# Tuning a nanobody against a Gfo/Idh/MocA family oxidoreductase

The target was a Gfo/Idh/MocA family oxidoreductase from Enterobacteriaceae.

Target sequence: MTLNIGVIGTGAIGREHIRRITNNLSGAKIVAVTDVNAEAAKAAVDNYNLDAQVFPDDKTLIESGGVDAILVTSWGPAHQQSVMAGIKAGKYVFCEKPLATTAQGCME

Starting nanobody: QVQLQESGGGLVQAGGSLRLSCAASGSVSSSYTMTWYRQAPGKQREWVATMLKRGRLLYASSVEGRFTLSRDNAKNTVYLQMNSLKPEDTAVYYCNLLQGLREYWGQGTQVTVSS

A model of the two together, with the target as the first chain:
């Protein structure tokens, strides 16, 4: 079974995880990417030659039937909202350490 | 340099079927992602389904099981077969092609599902 991953956030942290997943993990692939800056998301797909959909927002990505897990690398309040949305949608949620604004999103 | 033309829209009764086509012409490579969006009056544009570069298919949960993507590579055309249509599927359907960093949009085709 291949785990289909959606990446939320394509900043430096997001790109490092994309690189690691693409190069180092069997059984997982990135099928979806989103960023508040749509050009950054398209650049990540192109730069890493991802076979992935660029989604307009995190909610659409999270609710996609083709995404099994989300990797949340955004920061601030958007980070917590994405984590909670993933949990509500029944997805696996991987996230970076919580930012100082809240610890609750990643503790659940 | 890439032109997209949607077709196949129309008026259909609930429970019926339509097949939309998105034909790409111009500088189309063999490596693109083709996506269908839809926009109903007064609502934000909504993602519907995607055919990824290597053929993986992704569907919005609201259409999964009812809509099916397919492709005719000889014609550079992606199809959206829409079965078991509901009034809430009423919208203008747009196709989108992402090739490299370039994004292209069609002008849309109207789908109206009456009850």
């Amino acid at each position: 079974m291949t785990l289909n991953i959606g990446v939320i956030g394509t900043g430096a942290i997001g790109r490092e995880h994309i690189r690691r997943i693409t190069n180092n993990l069997s059984g997982a692939k990135i099928v979806a990417v989103t960023d508040v800056n749509a050009e950054a998301a398209k650049a990540a797909v192109d730069n890493y030659n991802l076979d992935a959909q660029v989604f307009p927002d995190d909610k659409t990505l999270i609710e996609s039937g083709g995404v099994d897990a989300i990797l949340v690398t955004s920061w601030g309040p958007a980070h917590q909202q994405s984590v909670m949305a993933g949990i509500k949608a029944g997805k696996y949620v991987f996230c970076e350490k919580p930012l100082a604004t809240t610890a609750q999103g990643c503790m659940e | 340099q890439v032109q997209l033309q949607e077709s196949g829209g129309g008026l259909v009764q609930a429970g019926g079927s339509l097949r939309l086509s998105c034909a790409a012409s111009g500088s189309v490579s063999s490596s693109y992602t083709m996506t269908w969006y839809r926009q109903a009056p007064g609502k934000q544009r909504e993602w519907v389904a995607t055919m990824l570069k290597r053929g993986r298919l992704l569907y919005a949960s609201s259409v999964e099981g009812r809509f099916t993507l397919s492709r005719d590579n000889a014609k550079n055309t992606v199809y959206l077969q829409m079965n078991s249509l509901k009034p809430e599927d009423t919208a203008v359907y747009y196709c989108n092609l992402l090739q490299g960093l370039r994004e292209y949009w069609g002008q849309g085709t109207q789908v109206t599902v009456s009850s």

All structures and binding effects here were predicted rather than measured, and they may be mistaken.

## CDR2 and the target loop around Asp51 and Gln53

The first variant carried Arg54Ala in the binder's CDR2 (numbering is sequential along each chain, not by an antibody scheme). Arg54 had rested against target Asp51 and hydrogen-bonded to it through its own backbone. The variant outperformed the starting design in silico and became the incumbent.

Ala54 kept the backbone bond, which evidently did not need a long side chain. Binder Leu52 and Leu58 now reached target Val31, and binder Ser61 met target Glu63. Meanwhile, binder Lys53 lost its hydrogen bonds to target Asn49 and Leu50, and binder Arg56 left Val31. The gain may have come from this resettling of the neighbours more than from alanine itself.

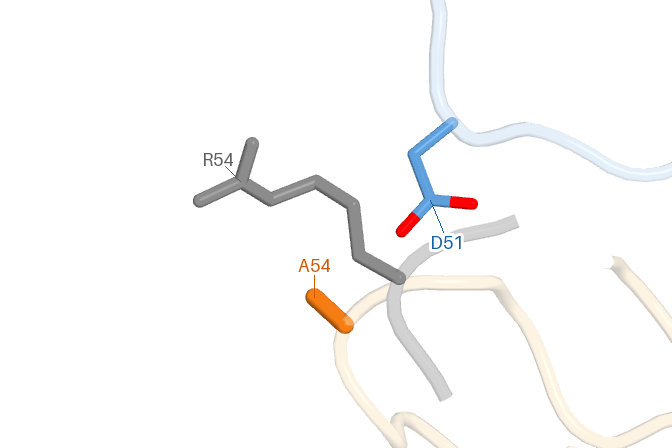
Arg54Ala beside target Asp51, with the old side chain in gray, the new one in orange and the target in blue. Here and below, any dashes link polar atoms that lie close in one sampled model; the text counts only contacts that most of the models share.

Next came Thr50Val, at a CDR2 threonine that lay against target Gln53 and hydrogen-bonded to it. This variant underperformed the incumbent by a wide margin in silico, and no reliable binding pose emerged. Valine has nearly the shape of threonine, with a methyl in place of the hydroxyl, so the lost hydrogen bond was the likely cause.

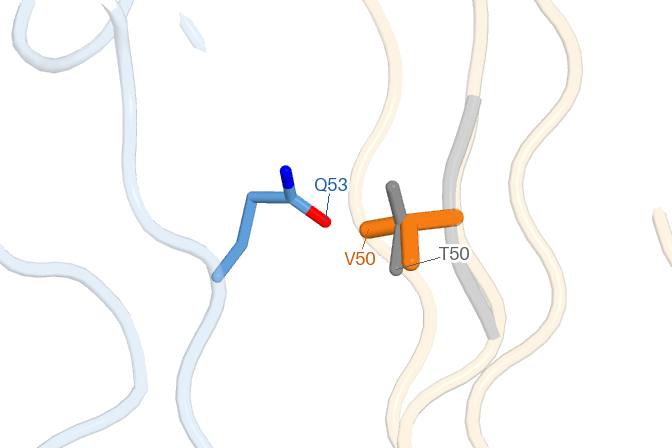
Thr50Val next to target Gln53.

Leu52Ile and Leu57Phe were tried together. Binder Leu52 had nestled among target Val31, Asp51, Ala52 and Gln53, whereas binder Leu57 only grazed target Gly65 and Gly66. In silico, the pair heavily underperformed, and the nanobody could not be placed with confidence. Isoleucine branches closer to the backbone than leucine and may have fitted poorly, but the added phenylalanine could also have been responsible.

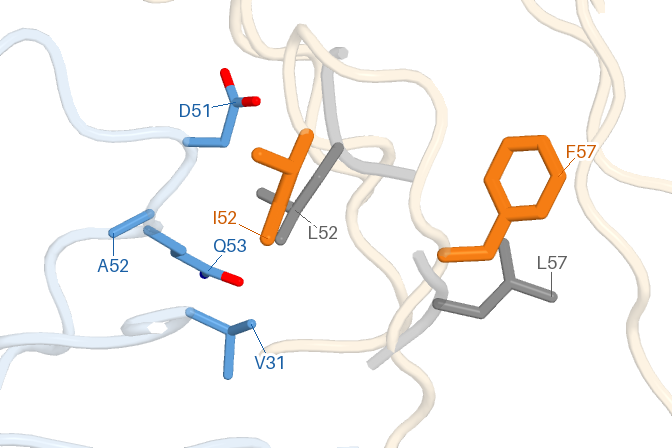
Leu52Ile and Leu57Phe, with target Val31, Asp51, Ala52 and Gln53.

## CDR3 and the target helix at Asp46

Leu101Arg changed a CDR3 leucine that leaned on target Asp46. The result was level with the incumbent in silico, so the substitution was not kept. Arg101 maintained the contact and added a salt bridge to Asp46. Exposed ion pairs often barely repay the cost of displacing water, which could explain why the attractive pairing brought no predicted benefit.

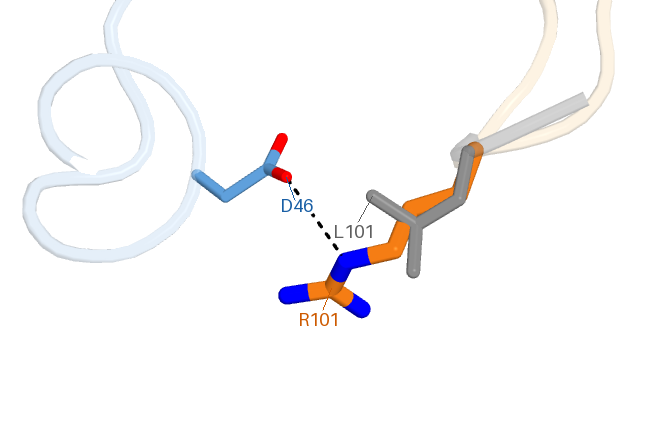
Leu101Arg beside target Asp46.

## CDR2 across target Val31, Phe55 and the Asp51 loop

Leu58Ile altered a binder side chain that touched target Val31, Gln53, Phe55 and Gly66. The variant greatly underperformed in silico and had no dependable pose. Because the two isomers are similarly hydrophobic, this patch probably depended on the particular shape and reach of leucine.

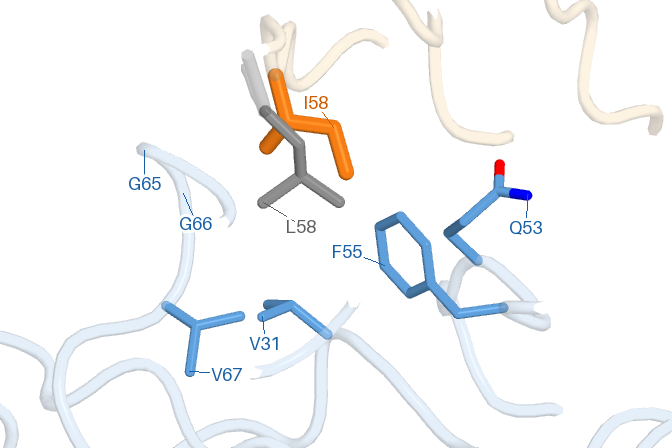
Leu58Ile among target Val31, Gln53, Phe55 and Gly66.

Another variant combined Thr50Ser with Leu52Tyr. The binder's threonine had bonded to target Gln53, and its leucine had contacted target Val31 and the stretch from Asp51 to Gln53. The combination underperformed severely in silico, leaving no trustworthy complex to inspect. Serine keeps a hydroxyl but loses a methyl, while tyrosine demands much more room than leucine. Either change could have disturbed the fit.

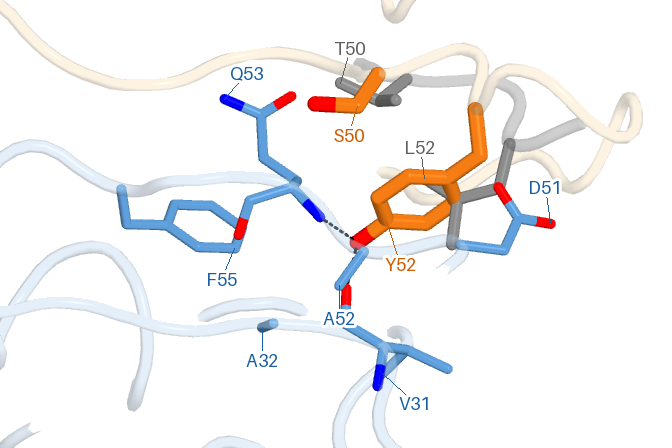
Thr50Ser and Leu52Tyr, with target residues including Val31, Asp51, Gln53 and Phe55.

Leu52Asn then changed that same leucine alone, at its seat against target Val31, Asp51, Ala52 and Gln53. It underperformed the incumbent by a large margin in silico, and its placement was uncertain. Asparagine is roughly leucine-shaped but polar, which suggested that this position needed a hydrophobic surface despite the polar target residues nearby.

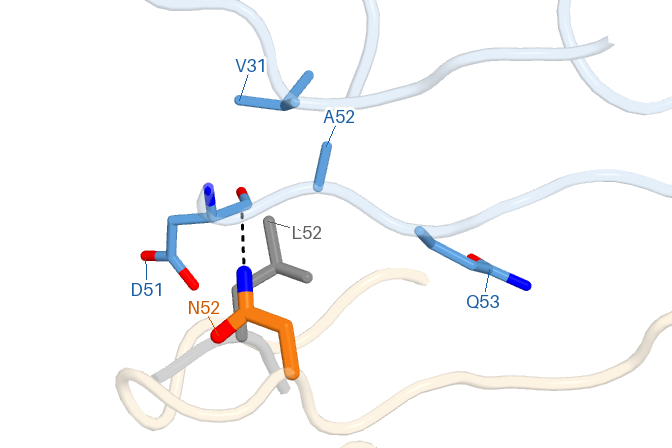
Leu52Asn facing target Val31, Asp51, Ala52 and Gln53.

Thr50Lys and Leu58Gln replaced, respectively, a hydrogen-bonding partner of target Gln53 and the leucine spanning target Val31, Gln53, Phe55 and Gly66. Together they underperformed drastically in silico, without a convincing pose. Lysine may have been too long for the threonine's site, and glutamine would have put an amide against a largely nonpolar patch. Their separate effects could not be told apart.

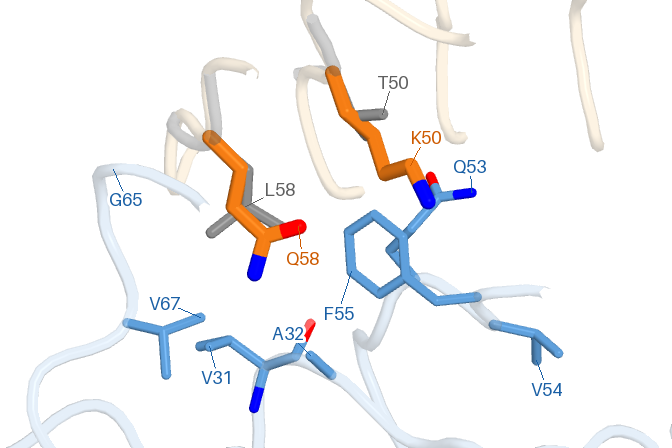
Thr50Lys and Leu58Gln laid onto the incumbent's pose, near target Val31, Gln53 and Phe55.

Lys53His was paired with Ala54Lys. Both original binder residues had made backbone hydrogen bonds to target Asp51, and Lys53 had also rested against it. In silico, this variant strongly underperformed.

Both backbone bonds survived. Binder His53 added a bond to the backbone of target Leu50, while binder Lys54 bonded to target Asn49 and lay along that loop. However, the pose shifted, and the binder's framework Trp47 left target Phe55, Thr60 and Ser64 for Gly65 and Gly66. The new polar contacts plausibly failed to compensate for unseating a large aromatic side chain.

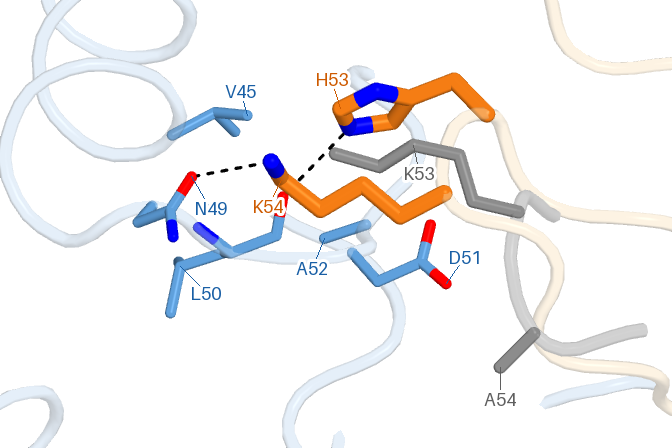
Lys53His and Ala54Lys by target Asn49, Leu50 and Asp51.

Leu52Asn returned alongside Leu58Phe. Both binder leucines had touched target Val31 and Gln53, with Leu52 also on target Asp51 and Ala52, and Leu58 on target Phe55 and Gly66. The double substitution underperformed badly in silico and yielded no credible binding mode. Leu52Asn had done the same alone, so this showed only that phenylalanine at position 58 did not rescue it.

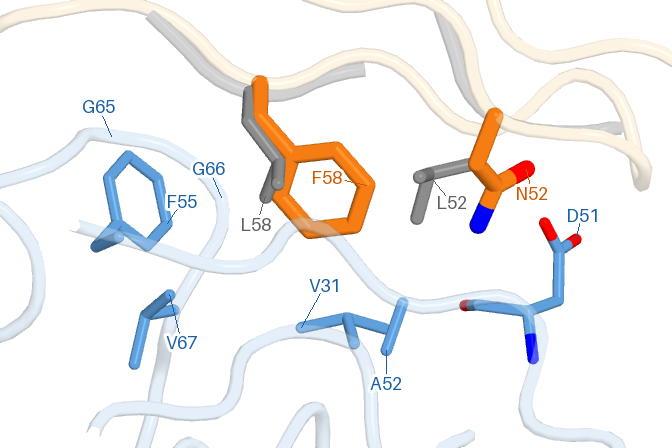
Leu52Asn and Leu58Phe superimposed on the incumbent's pose, with target Val31, Asp51, Phe55 and Gly66.

Lys53Tyr placed an aromatic ring where the binder's lysine had lain against target Asp51 and bonded to it through the backbone. The variant underperformed by a long way in silico, with no well-defined pose. A flexible, positively charged side chain probably suited the acidic neighbour better than a rigid, neutral ring.

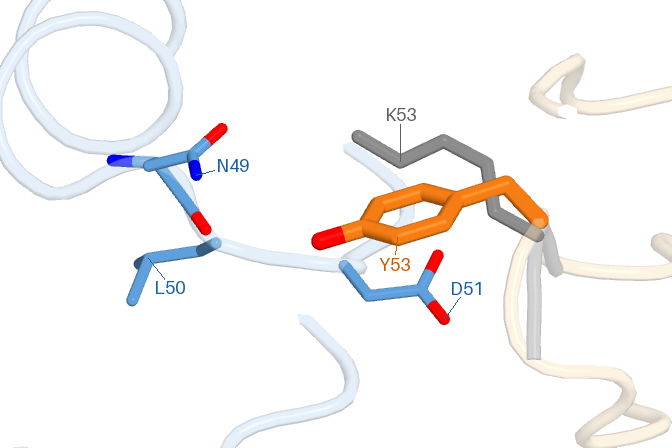
Lys53Tyr overlaid on the incumbent's pose, beside target Asn49, Leu50 and Asp51.

Lys53Arg was tested with Tyr59Phe. Binder Lys53 had the same contacts with target Asp51, and binder Tyr59 shared a backbone-to-backbone hydrogen bond with target Gly65. This pair outperformed the incumbent in silico, and both substitutions were carried forward with Ala54.

Arg53 preserved the Asp51 contacts and added a hydrogen bond to the backbone of target Asn49. Phe59 kept the bond to Gly65, which had never involved the tyrosine hydroxyl. Arginine offered a plausible explanation, since it retains the charge and has more hydrogen-bond donors, but neither substitution was tested alone.

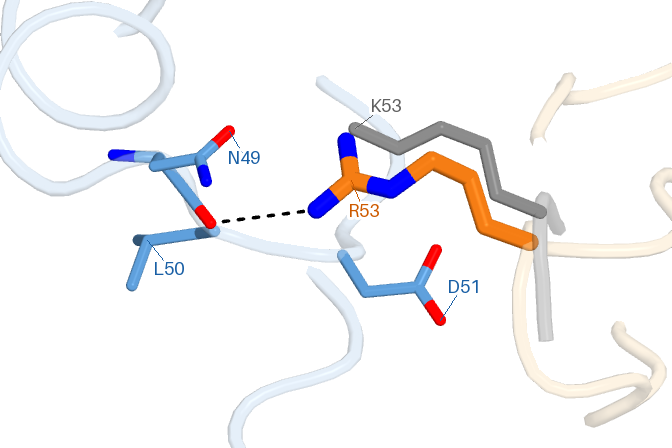
Lys53Arg with target Asn49, Leu50 and Asp51.

## The target strands at Asn4 and Lys29

Arg56His changed a binder residue that hydrogen-bonded to target Asn4 and lay against target Lys29. In silico the variant outperformed the incumbent, and it took over that role.

His56 fitted against target Asn4, Lys29, Val31 and Gly66 and hydrogen-bonded to the Gly66 backbone, although binder Leu58 lost touch with Val31. The compact ring seemed to fill this site better. Being mostly neutral, histidine would also avoid placing a positive charge beside Lys29, as arginine had in the starting model.

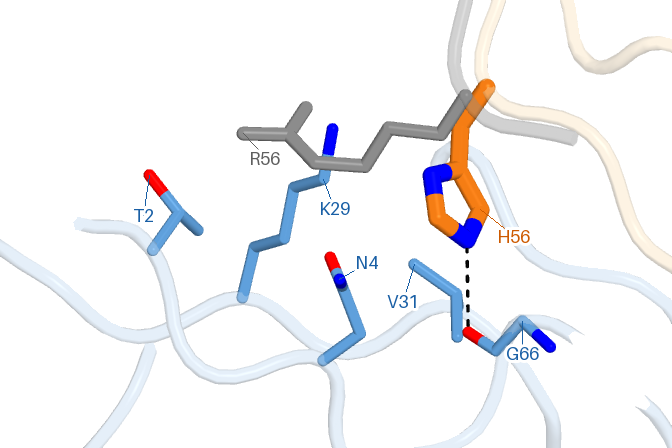
Arg56His among target Asn4, Lys29, Val31 and Gly66.

## Contacts with target Asp46 and Asp51

Leu101Ala shortened the CDR3 leucine, which by then only brushed target Asp46. Performance in silico was essentially unchanged, and the incumbent stayed. Ala101 made no consistent contact with the target. With arginine also having made little difference, position 101 appeared to contribute little to predicted binding.

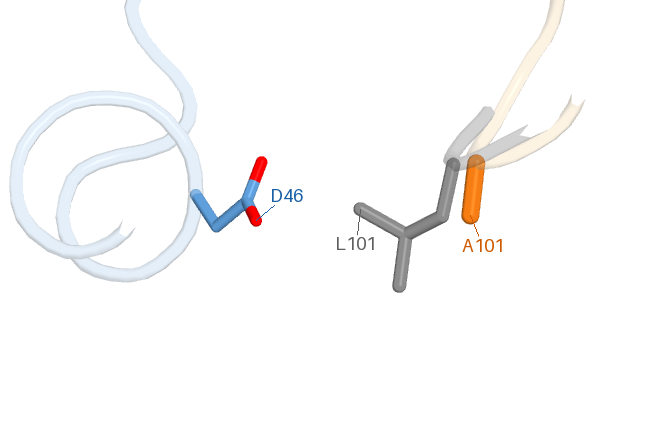
Leu101Ala near target Asp46.

Ala54Arg, a return to the original residue, was then combined with Leu101Ala. Binder Ala54 had only its backbone bond to target Asp51, and Leu101 its glancing contact with target Asp46. The variant roughly matched the incumbent in silico and was not adopted.

Arg54 kept the bond and again rested on Asp51, while Ala101 had no lasting contact. Since Leu101Ala alone had been neutral, the reversion seemed neutral too. The earlier advantage of alanine may therefore have depended on the surrounding CDR2 residues, which had since changed.

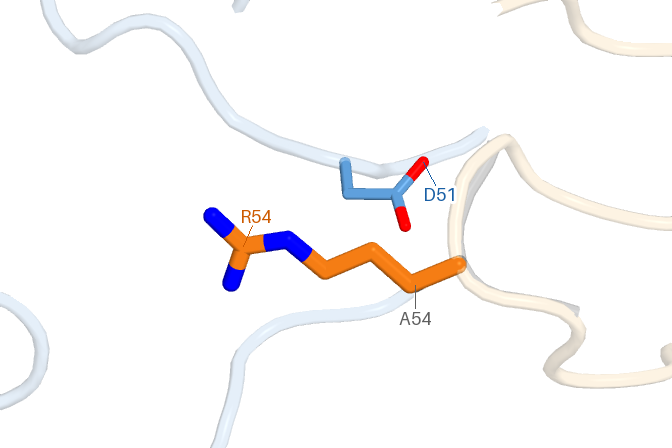
Ala54Arg beside target Asp51.

## CDR2 from target Asp51 to Gly66

Leu52Val trimmed the binder leucine that now sat against target Val31, Asp51 and Ala52. It underperformed the incumbent in silico. Val52 reached only Asp51, and binder Trp47 lost its hydrogen bond and packing with target Gln53, although binder Arg53 gained a bond to target Asn49. Valine was probably too short to bridge across to Val31.

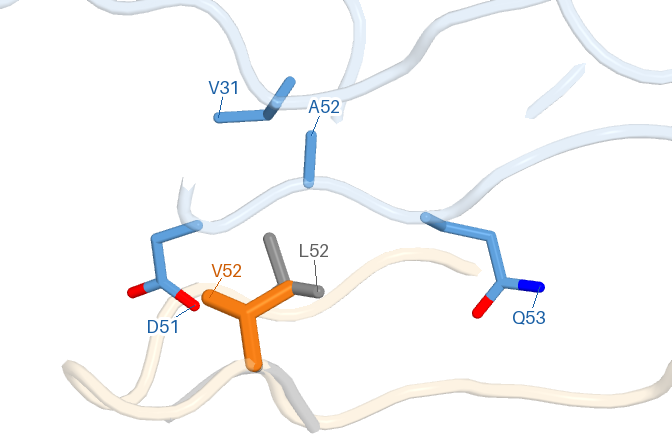
Leu52Val with target Val31, Asp51, Ala52 and Gln53.

Arg53Pro came together with His56Arg. In the incumbent, binder Arg53 lay against target Asp51 with a backbone hydrogen bond and a salt bridge. Binder His56 touched target Asn4, Lys29 and Val31 and bonded to target Gly66. The variant underperformed sharply in silico.

The nanobody adopted a different pose, in which Pro53 merely skimmed target Asp51, Ala52 and Gln53. Arg56 made a backbone bond to Asp51 but sat against the like-charged target Lys29. Proline has neither a charge nor a backbone NH, and the reversion undid an earlier gain, so both substitutions may have contributed.

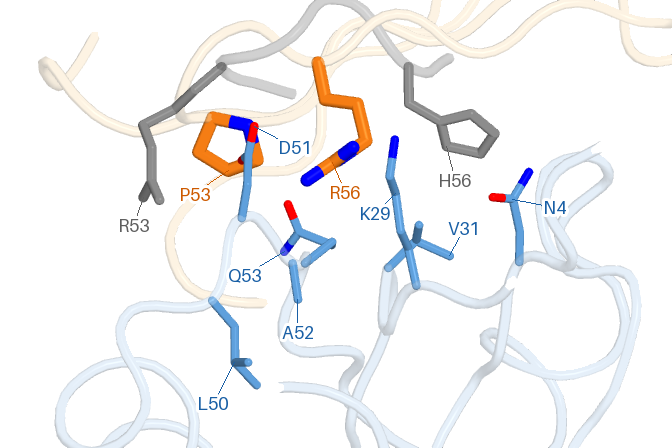
Arg53Pro and His56Arg, with target residues including Asn4, Lys29, Val31 and Asp51.

Leu58Val shortened the binder side chain lying on target Phe55 and Gly66. In silico, it underperformed the incumbent by a wide margin. Val58 still touched Phe55 but no longer reached Gly66, and binder Trp47 lost its hydrogen bond to target Gln53. As with isoleucine, branching next to the backbone seemed ill suited to this position, here compounded by a shorter reach.

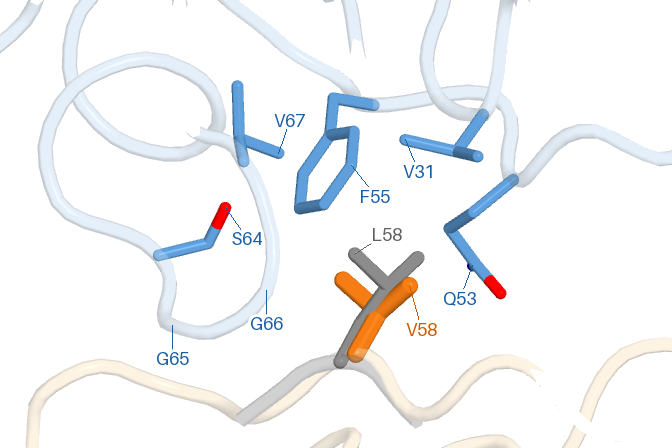
Leu58Val near target Val31, Gln53, Phe55 and Gly66.

## The interface as a whole

The best design overall carried Lys53Arg, Arg54Ala, Arg56His and Tyr59Phe. It far outperformed the starting nanobody in silico, and its interface was predicted with confidence.

Final sequence: QVQLQESGGGLVQAGGSLRLSCAASGSVSSSYTMTWYRQAPGKQREWVATMLRAGHLLFASSVEGRFTLSRDNAKNTVYLQMNSLKPEDTAVYYCNLLQGLREYWGQGTQVTVSS

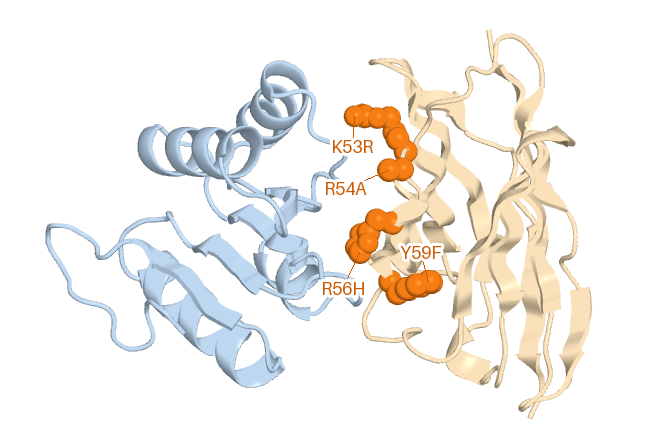
The final complex, with the target in pale blue, the binder in pale orange and the side chains that differ from the start as orange spheres.

The predictions favored an interface carried by CDR2 and the adjoining framework. Its core was binder Thr50, hydrogen-bonded to target Gln53, with Leu52 against target Val31, Asp51 and Ala52, and Leu58 against target Phe55 and Gly66. Binder Trp47, though never substituted, covered target Gln53, Phe55, Thr60 and Ser64, and it lost contacts in several underperforming variants.

Around that core, the predictions favored a long, positive side chain at binder position 53, facing target Asp51, and a compact histidine at position 56, beside target Lys29. Binder positions 54 and 59 bonded through their backbones, with alanine or arginine acceptable at 54 in the final background and phenylalanine retained at 59. CDR3 position 101 was indifferent to the substitutions tried.

The changes to avoid, on these predictions, were removing the hydroxyl at binder position 50, putting shorter, beta-branched or polar residues in place of Leu52 or Leu58, placing an aromatic ring or proline at 53, restoring arginine at 56, and adding polar contacts at the cost of displacing Trp47.